# Redesigning a nanobody against 7,8-dihydroneopterin aldolase

The target was 7,8-dihydroneopterin aldolase from Bacteroidota, an enzyme of folate biosynthesis. The site paired a strand near its N-terminus with a neighboring helix.

Target sequence: MITIELQQMVFYEHHGIYEEERRVMNSFEVNLSVSYMENNPVFERIADTISYVNLFKIVQEKMKEPVYLLEKICQGIILNIKHQYPTVSEIRISIYKLQAPIEHFVGKVGVTMHRSF

Starting nanobody: EVQLLESGGGLVQAGDSLRLSCAASGRSISNYAMGWFRQAPGKEREFVAAISSSGRSTYYADSVKGRFTISRDNAKNTVYLQMNSLKPEDTAIYYCAALGVRYPALYGIAEVYDYWGQGTQVTVSS

Folding the sequences together gives this model.
Amino acid sequence: MITIELQQMVFYEHHGIYEEERRVMNSFEVNLSVSYMENNPVFERIADTISYVNLFKIVQEKMKEPVYLLEKICQGIILNIKHQYPTVSEIRISIYKLQAPIEHFVGKVGVTMHRSF
Amino acid sequence: EVQLLESGGGLVQAGDSLRLSCAASGRSISNYAMGWFRQAPGKEREFVAAISSSGRSTYYADSVKGRFTISRDNAKNTVYLQMNSLKPEDTAIYYCAALGVRYPALYGIAEVYDYWGQGTQVTVSS
Repeated sequence: MITIELQQMVFYEHHGIYEEERRVMNSFEVNLSVSYMENNPVFERIADTISYVNLFKIVQEKMKEPVYLLEKICQGIILNIKHQYPTVSEIRISIYKLQAPIEHFVGKVGVTMHRSF
Repeated sequence: EVQLLESGGGLVQAGDSLRLSCAASGRSISNYAMGWFRQAPGKEREFVAAISSSGRSTYYADSVKGRFTISRDNAKNTVYLQMNSLKPEDTAIYYCAALGVRYPALYGIAEVYDYWGQGTQVTVSS
């Protein structure tokens, strides 16, 4: 099993449940892992591999969509990756707000979505 | 929604220096990584330099290391490329680009940049 990882991508976007969050740009950390079974033992061409540049662009485009639920962004990313790369066996994505509006919390708040196929 | 305008290009002799400027408008670039790319006639666009949104980290193509310096002034919404010891092979159209994601592993990849300037010509004669 091969896993491609894009970790610690930081986006500045307008997402959140609260109207104030959608008016102000917030920073979000995205972590993506995409796994597939290796079928070619020795030499295989670009057509047999998953491009991390293409994975990044899928994330980049979905992060531009203004939504109030981070879960919808995660679901959209997973669906688009699986559609473009049908041989993928696992996808894990997390999206964290890095600037929580409530100072009572320590660290970051976000969602993680995991799908097996 | 970020507009980029390069300036400072021109015709110079080998060994000369030039300073390119990239003025941004429409939005502050303080959250953007900024890059310079160049394209010579008949060649593919190539990476020259990039600078993190904070200005603390800089990245250079091997062909320009030690000769070019990228910098930024977020208060002026401007990015600079100081080009010293210019060579004829530096002749190209130079493009400024902005990326709204902090992910240095991809700063050298033109396809991920969100916004592009129109370019400024730099011609270095021998």

Numbering is sequential along each chain, with no antibody scheme. Every structure and outcome here was computed, and none was measured.

At the start, the binder's third complementarity-determining region (CDR3) made most of the contacts. Its Arg102 paired backbones with target Val10 on the strand, while its Val101, Tyr103, Leu106 and Val112 gathered around target Phe56 on the helix. In each round, a script made substitutions in the baseline, the best design so far.

## Round 1: G100A and D114E

Predicted binding strength with G100A and D114E was higher than at the start, so both were kept. Binder Ala100, like the glycine, only grazed the target strand. Binder Glu114 retained aspartate's hydrogen bond to target Gln60, but rested against target Lys64 without the earlier salt bridge. Alanine may have stiffened the loop, though the contacts did not explain the gain.

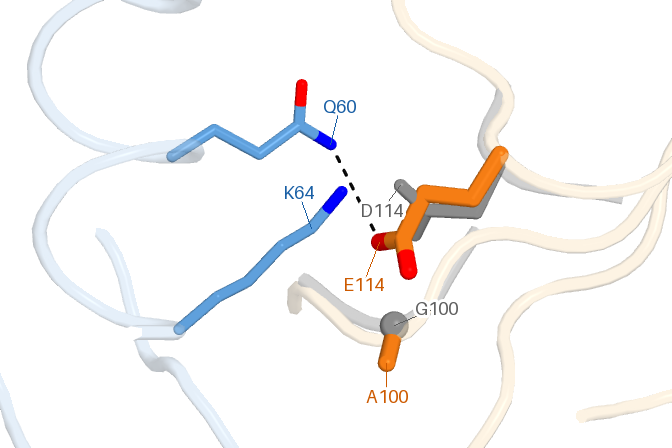
G100A and D114E are shown with target Gln60 and Lys64, with old side chains gray, new ones orange and target residues blue. Here and below, any dashes link polar atoms that lie close in one sampled model; the text goes by what most predictions agree on, which may be fewer bonds.

## Round 2: S53Y, A100V and R102I

The computed result for S53Y, A100V and R102I was much weaker binding, and the baseline stood. Binder Ser53, in CDR2, and Ala100 had brushed target Tyr12, while binder Arg102 had held target Val10. The variant could not be placed reliably, leaving its contacts unknown. Added bulk or branching may have disturbed the backbone pairing.

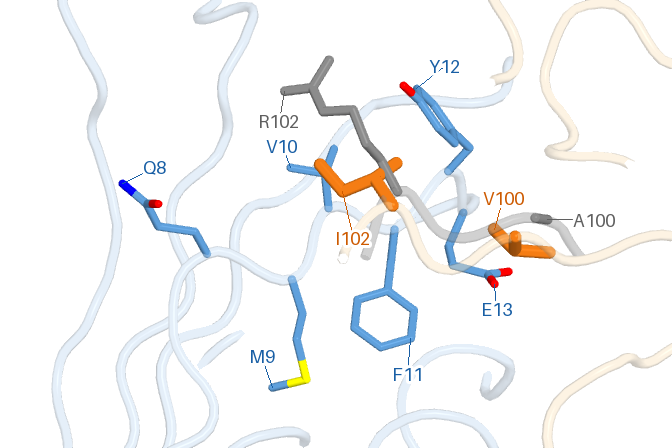
R102I and A100V are overlaid on the earlier pose, along target Gln8 through Glu13.

## Round 3: R102I, Y103F and I109L

My read of the prediction for R102I, Y103F and I109L was a large loss in affinity, and none was kept. In the baseline, binder Arg102 had met target Val10, binder Tyr103 had nestled among target Leu6, Gln8, Met9 and Phe56, and binder Ile109 had covered target Val53. No dependable arrangement emerged, and the cause could not be isolated, although R102I had now featured in two losses.

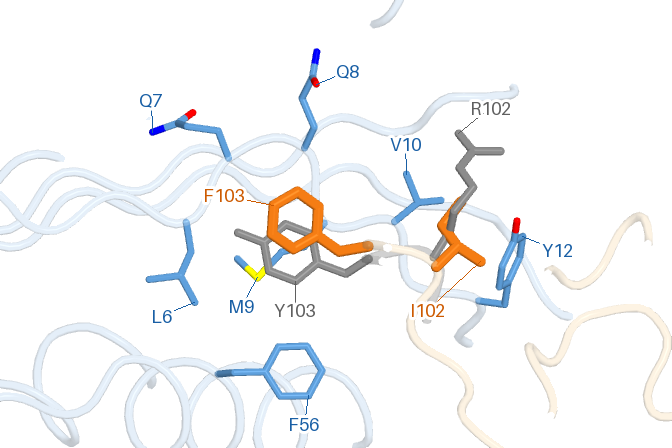
Y103F and R102I are overlaid on the earlier pose, near target Leu6, Met9, Val10 and Phe56.

## Round 4: N31M, R102H and V112T

Given N31M, R102H and V112T, the variant was expected to fall far short of the baseline in binding and was dropped. Binder Asn31, in CDR1, had leaned on target Tyr12, binder Arg102 on target Val10, and binder Val112 on target Phe56. The substitutions thus affected both the strand and helix sides, and the new geometry was too uncertain to show which mattered.

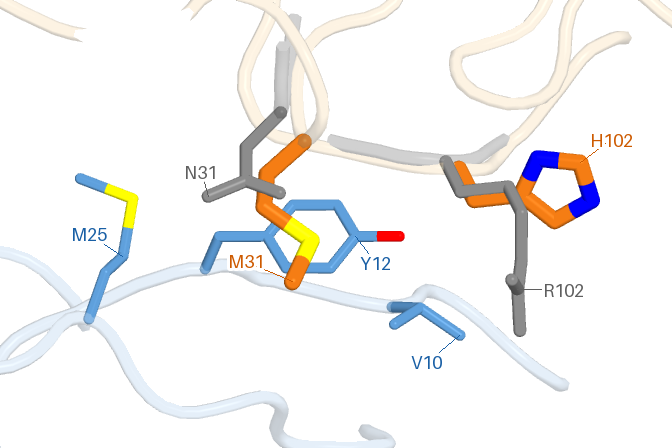
R102H and N31M appear with target Val10, Tyr12 and Met25.

## Round 5: Y103F

Compared with the baseline, the binder carrying Y103F showed a predicted gain in affinity and became the new baseline. Binder Phe103 still packed against target Leu6, Met9 and Phe56, but gave up tyrosine's contact with target Gln8. Elsewhere, binder Asn31 picked up target Met25.

Removing a hydroxyl plausibly suited this largely nonpolar pocket, since burying a polar group costs its interactions with water. The result also pointed suspicion toward the other two substitutions of round 3.

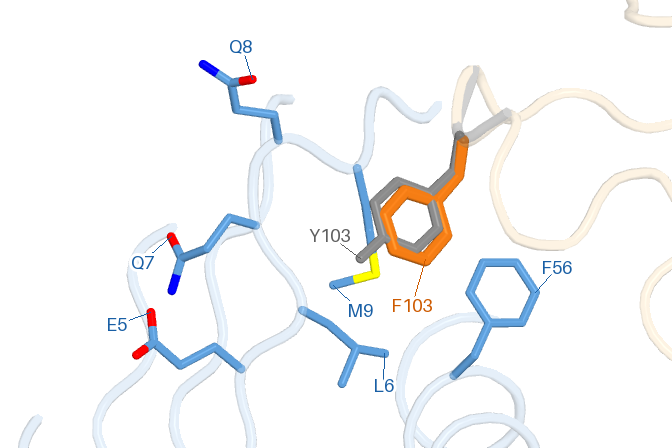
Y103F appears among target Leu6, Gln8, Met9 and Phe56.

## Round 6: R27P and L99Q

Modelling placed R27P with L99Q far below the baseline, and both were discarded. Binder Arg27 had only skimmed target His14, and binder Leu99 had lightly touched target Phe56 and Gln60. Such faint contacts did not explain the loss, and the variant had no trustworthy placement. Proline's rigid backbone or glutamine's polarity may have altered loop shape.

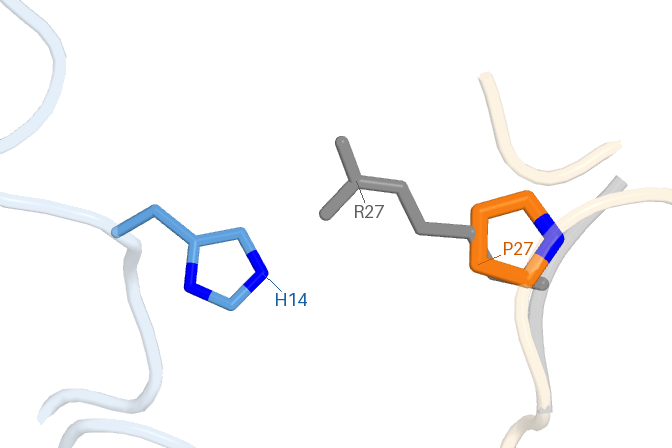
R27P is overlaid on the earlier pose beside target His14.

## Round 7: V112L

Predicted binding strength with V112L was far lower, so valine stayed. Binder Val112 had pressed against target Phe56 while its backbone hydrogen-bonded to target Gln60. With leucine, no convincing complex formed in the model. Both residues are nonpolar, which suggested a problem of shape: the longer side chain may have pushed the loop off the helix.

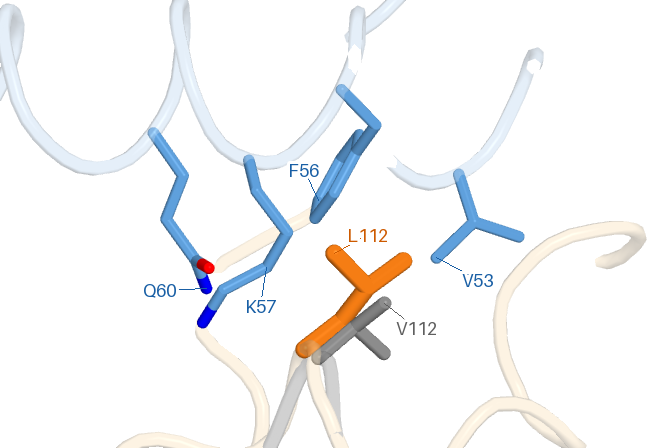
V112L is overlaid on the earlier pose, facing target Val53, Phe56, Lys57 and Gln60.

## Round 8: F103L

For F103L, the computation gave much weaker binding, and phenylalanine was retained. The binder's ring had linked target Leu6 and Met9 on the strand with Phe56 on the helix. Leucine's contacts could not be assigned, but a smaller side chain without a flat aromatic face probably filled that space poorly.

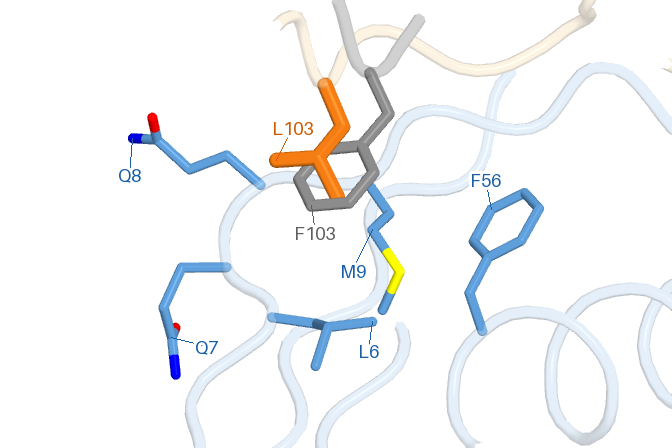
F103L is shown with target Leu6, Met9 and Phe56.

## Round 9: R102K

I read the prediction for R102K as probably no real difference in affinity, and the baseline kept arginine. Binder Lys102 preserved the backbone hydrogen bond with target Val10, but lost arginine's packing there and its hydrogen bond to target Tyr12. Binder Asn31 also let go of target Met25. Those contacts seemed dispensable while another long, positively charged residue maintained the backbone pairing.

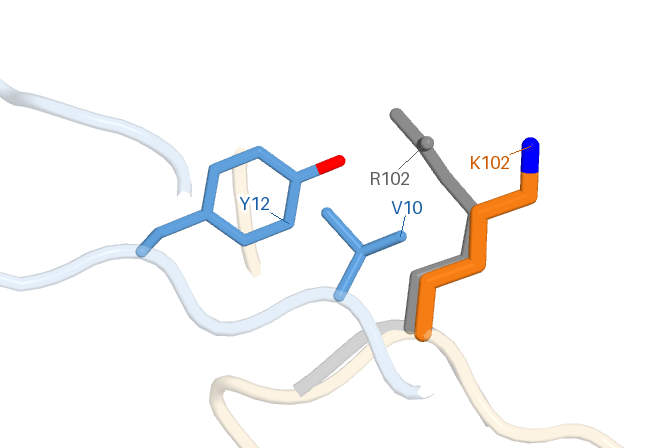
R102K appears beside target Val10 and Tyr12.

## Round 10: V101Y and R102Y

With V101Y and R102Y, the variant was expected to bind far less well than the baseline and was set aside. Binder Val101 had fitted against target Phe11 and Phe56, right beside the pairing of binder Arg102 with target Val10. The new binding mode was unresolved. Two bulky rings may have been more than this stretch could accommodate.

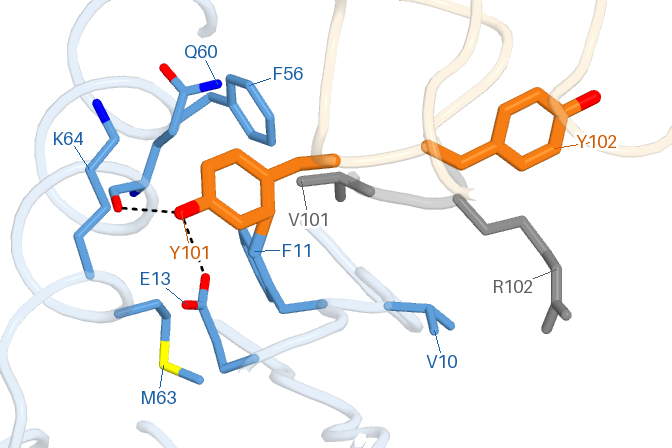
V101Y and R102Y are shown with target Val10, Phe11, Phe56 and Gln60.

## Round 11: S53G, V101T and I109V

Relative to the baseline, the binder carrying S53G, V101T and I109V gained predicted affinity, and all three were carried forward. Binder position 53 had no consistent target contact before or after. Binder Thr101 kept valine's packing against target Phe11 and Phe56, and binder Val109 stayed on target Val53. Meanwhile, binder Glu114 traded its hydrogen bond to target Gln60 for a salt bridge with target Lys64.

Similar or smaller side chains may have let the loop settle differently, but no single substitution could be credited.

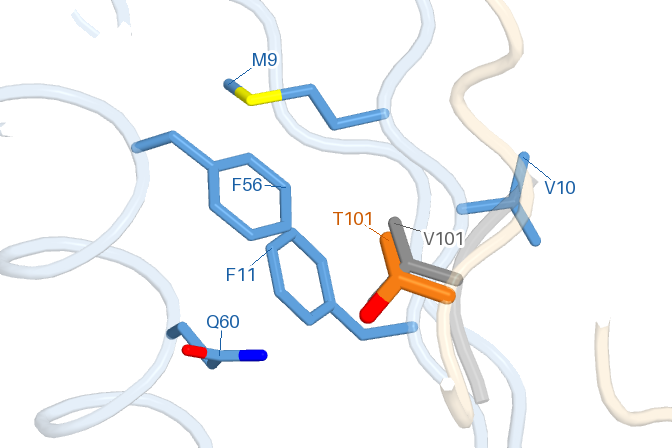
V101T appears among target Met9, Val10, Phe11, Phe56 and Gln60.

## Round 12: Y32F and E111P

The calculation put Y32F with E111P far below the baseline, so neither was adopted. Binder Tyr32 had made glancing contact with target His14, and binder Glu111 had lain against target Val53. Where the variant sat was unclear. Proline might have distorted CDR3 just before Val112, or the lost tyrosine hydroxyl might have supported the binder's own structure.

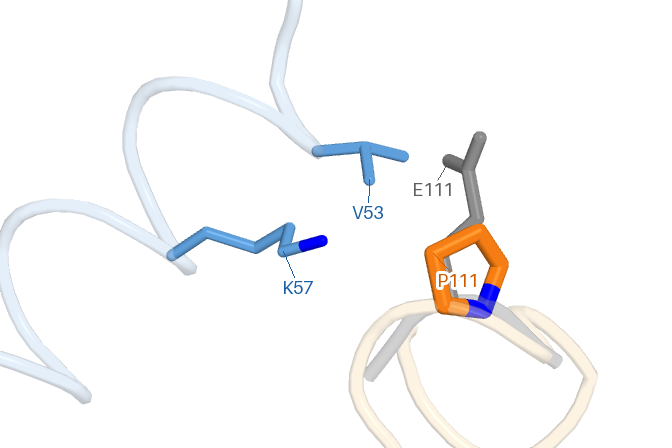
E111P is overlaid on the earlier pose near target Val53 and Lys57.

## Round 13: R102L

Modelled binding strength with R102L was far lower, and arginine remained. Binder Arg102 had both packed against and paired backbones with target Val10, whereas the leucine variant lacked a credible placement. Leucine has the same backbone groups, so the side chain evidently mattered too. Given the lysine result, length, flexibility or positive charge seemed the likely need.

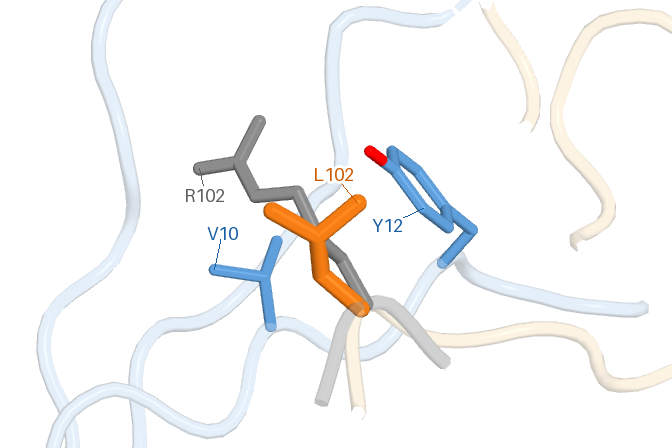
R102L is overlaid on the earlier pose beside target Val10 and Tyr12.

## Round 14: T101L and F103Y

Computed binding for T101L with F103Y was much weaker, leaving the baseline unchanged. Binder Thr101 had touched target Phe11 and Phe56, and binder Phe103 had filled the adjacent pocket. The new contacts were uncertain. Because earlier baselines had accommodated Tyr103, the larger residue at 101 was the stronger suspect, though it was never tested alone.

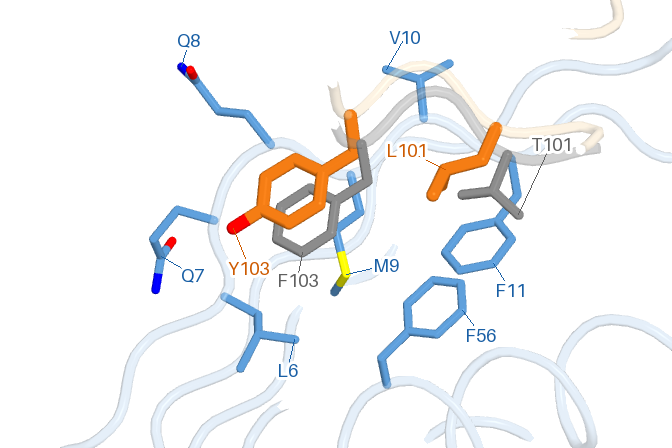
T101L and F103Y appear with target Leu6, Met9, Phe11 and Phe56.

## Round 15: A100F, T101F and F103S

My reading of A100F, T101F and F103S was a large predicted loss in affinity, and the baseline held. Binder Ala100 had by now formed a backbone hydrogen bond with target Tyr12, while binder Thr101 and Phe103 shared target Phe56. The variant found no reliable fit. The new rings may have crowded the strand while serine left the pocket underfilled.

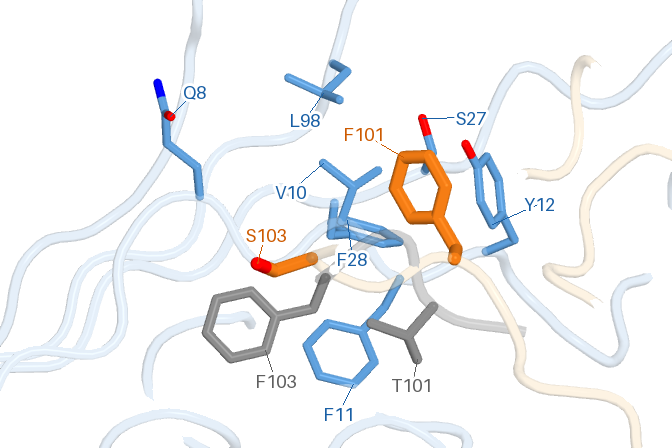
T101F and F103S are overlaid on the earlier pose, with target Gln8, Val10, Phe11 and Tyr12.

## The final design

The best design came from round 11 and carried S53G, G100A, V101T, Y103F, I109V and D114E. Its predicted binding was far better than the starting nanobody's, with moderate confidence in the modelled interface.

Final nanobody: EVQLLESGGGLVQAGDSLRLSCAASGRSISNYAMGWFRQAPGKEREFVAAISGSGRSTYYADSVKGRFTISRDNAKNTVYLQMNSLKPEDTAIYYCAALATRFPALYGVAEVYEYWGQGTQVTVSS

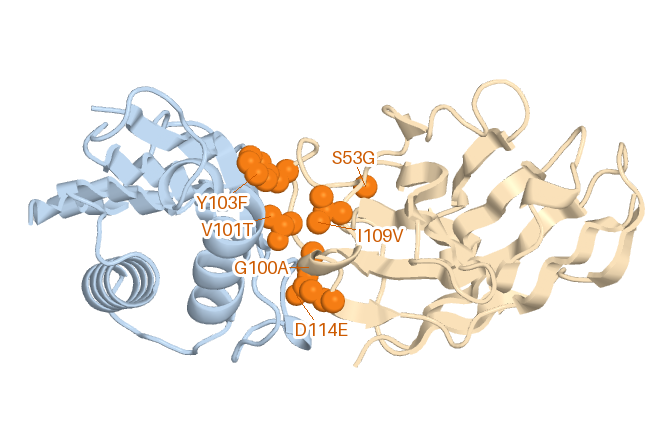
The final complex shows the target in pale blue and the binder in pale orange, with side chains that differ from the start as orange spheres.

## What this target wants from a binder

The predictions favored a CDR3 that paired with the target strand while covering Phe56 on the helix. Along the strand, binder Ala100 and Arg102 made backbone hydrogen bonds to target Tyr12 and Val10, respectively, with binder Asn31 also resting on Tyr12. Binder position 102 did best with arginine or lysine, 101 with compact threonine or valine, and 103 with phenylalanine against target Leu6, Met9 and Phe56.

Along the helix, the favored design set binder Leu99, Leu106 and Val112 against target Phe56, binder Val109 and Glu111 against target Val53, and the binder's acidic Glu114 opposite target Lys64.

The clearest thing to avoid was leucine at binder position 102, 103 or 112, each of which sharply reduced predicted binding on its own. Bulky residues at 100 or 101 and prolines at 27 or 111 also looked unfavorable, although they were only tried alongside other substitutions.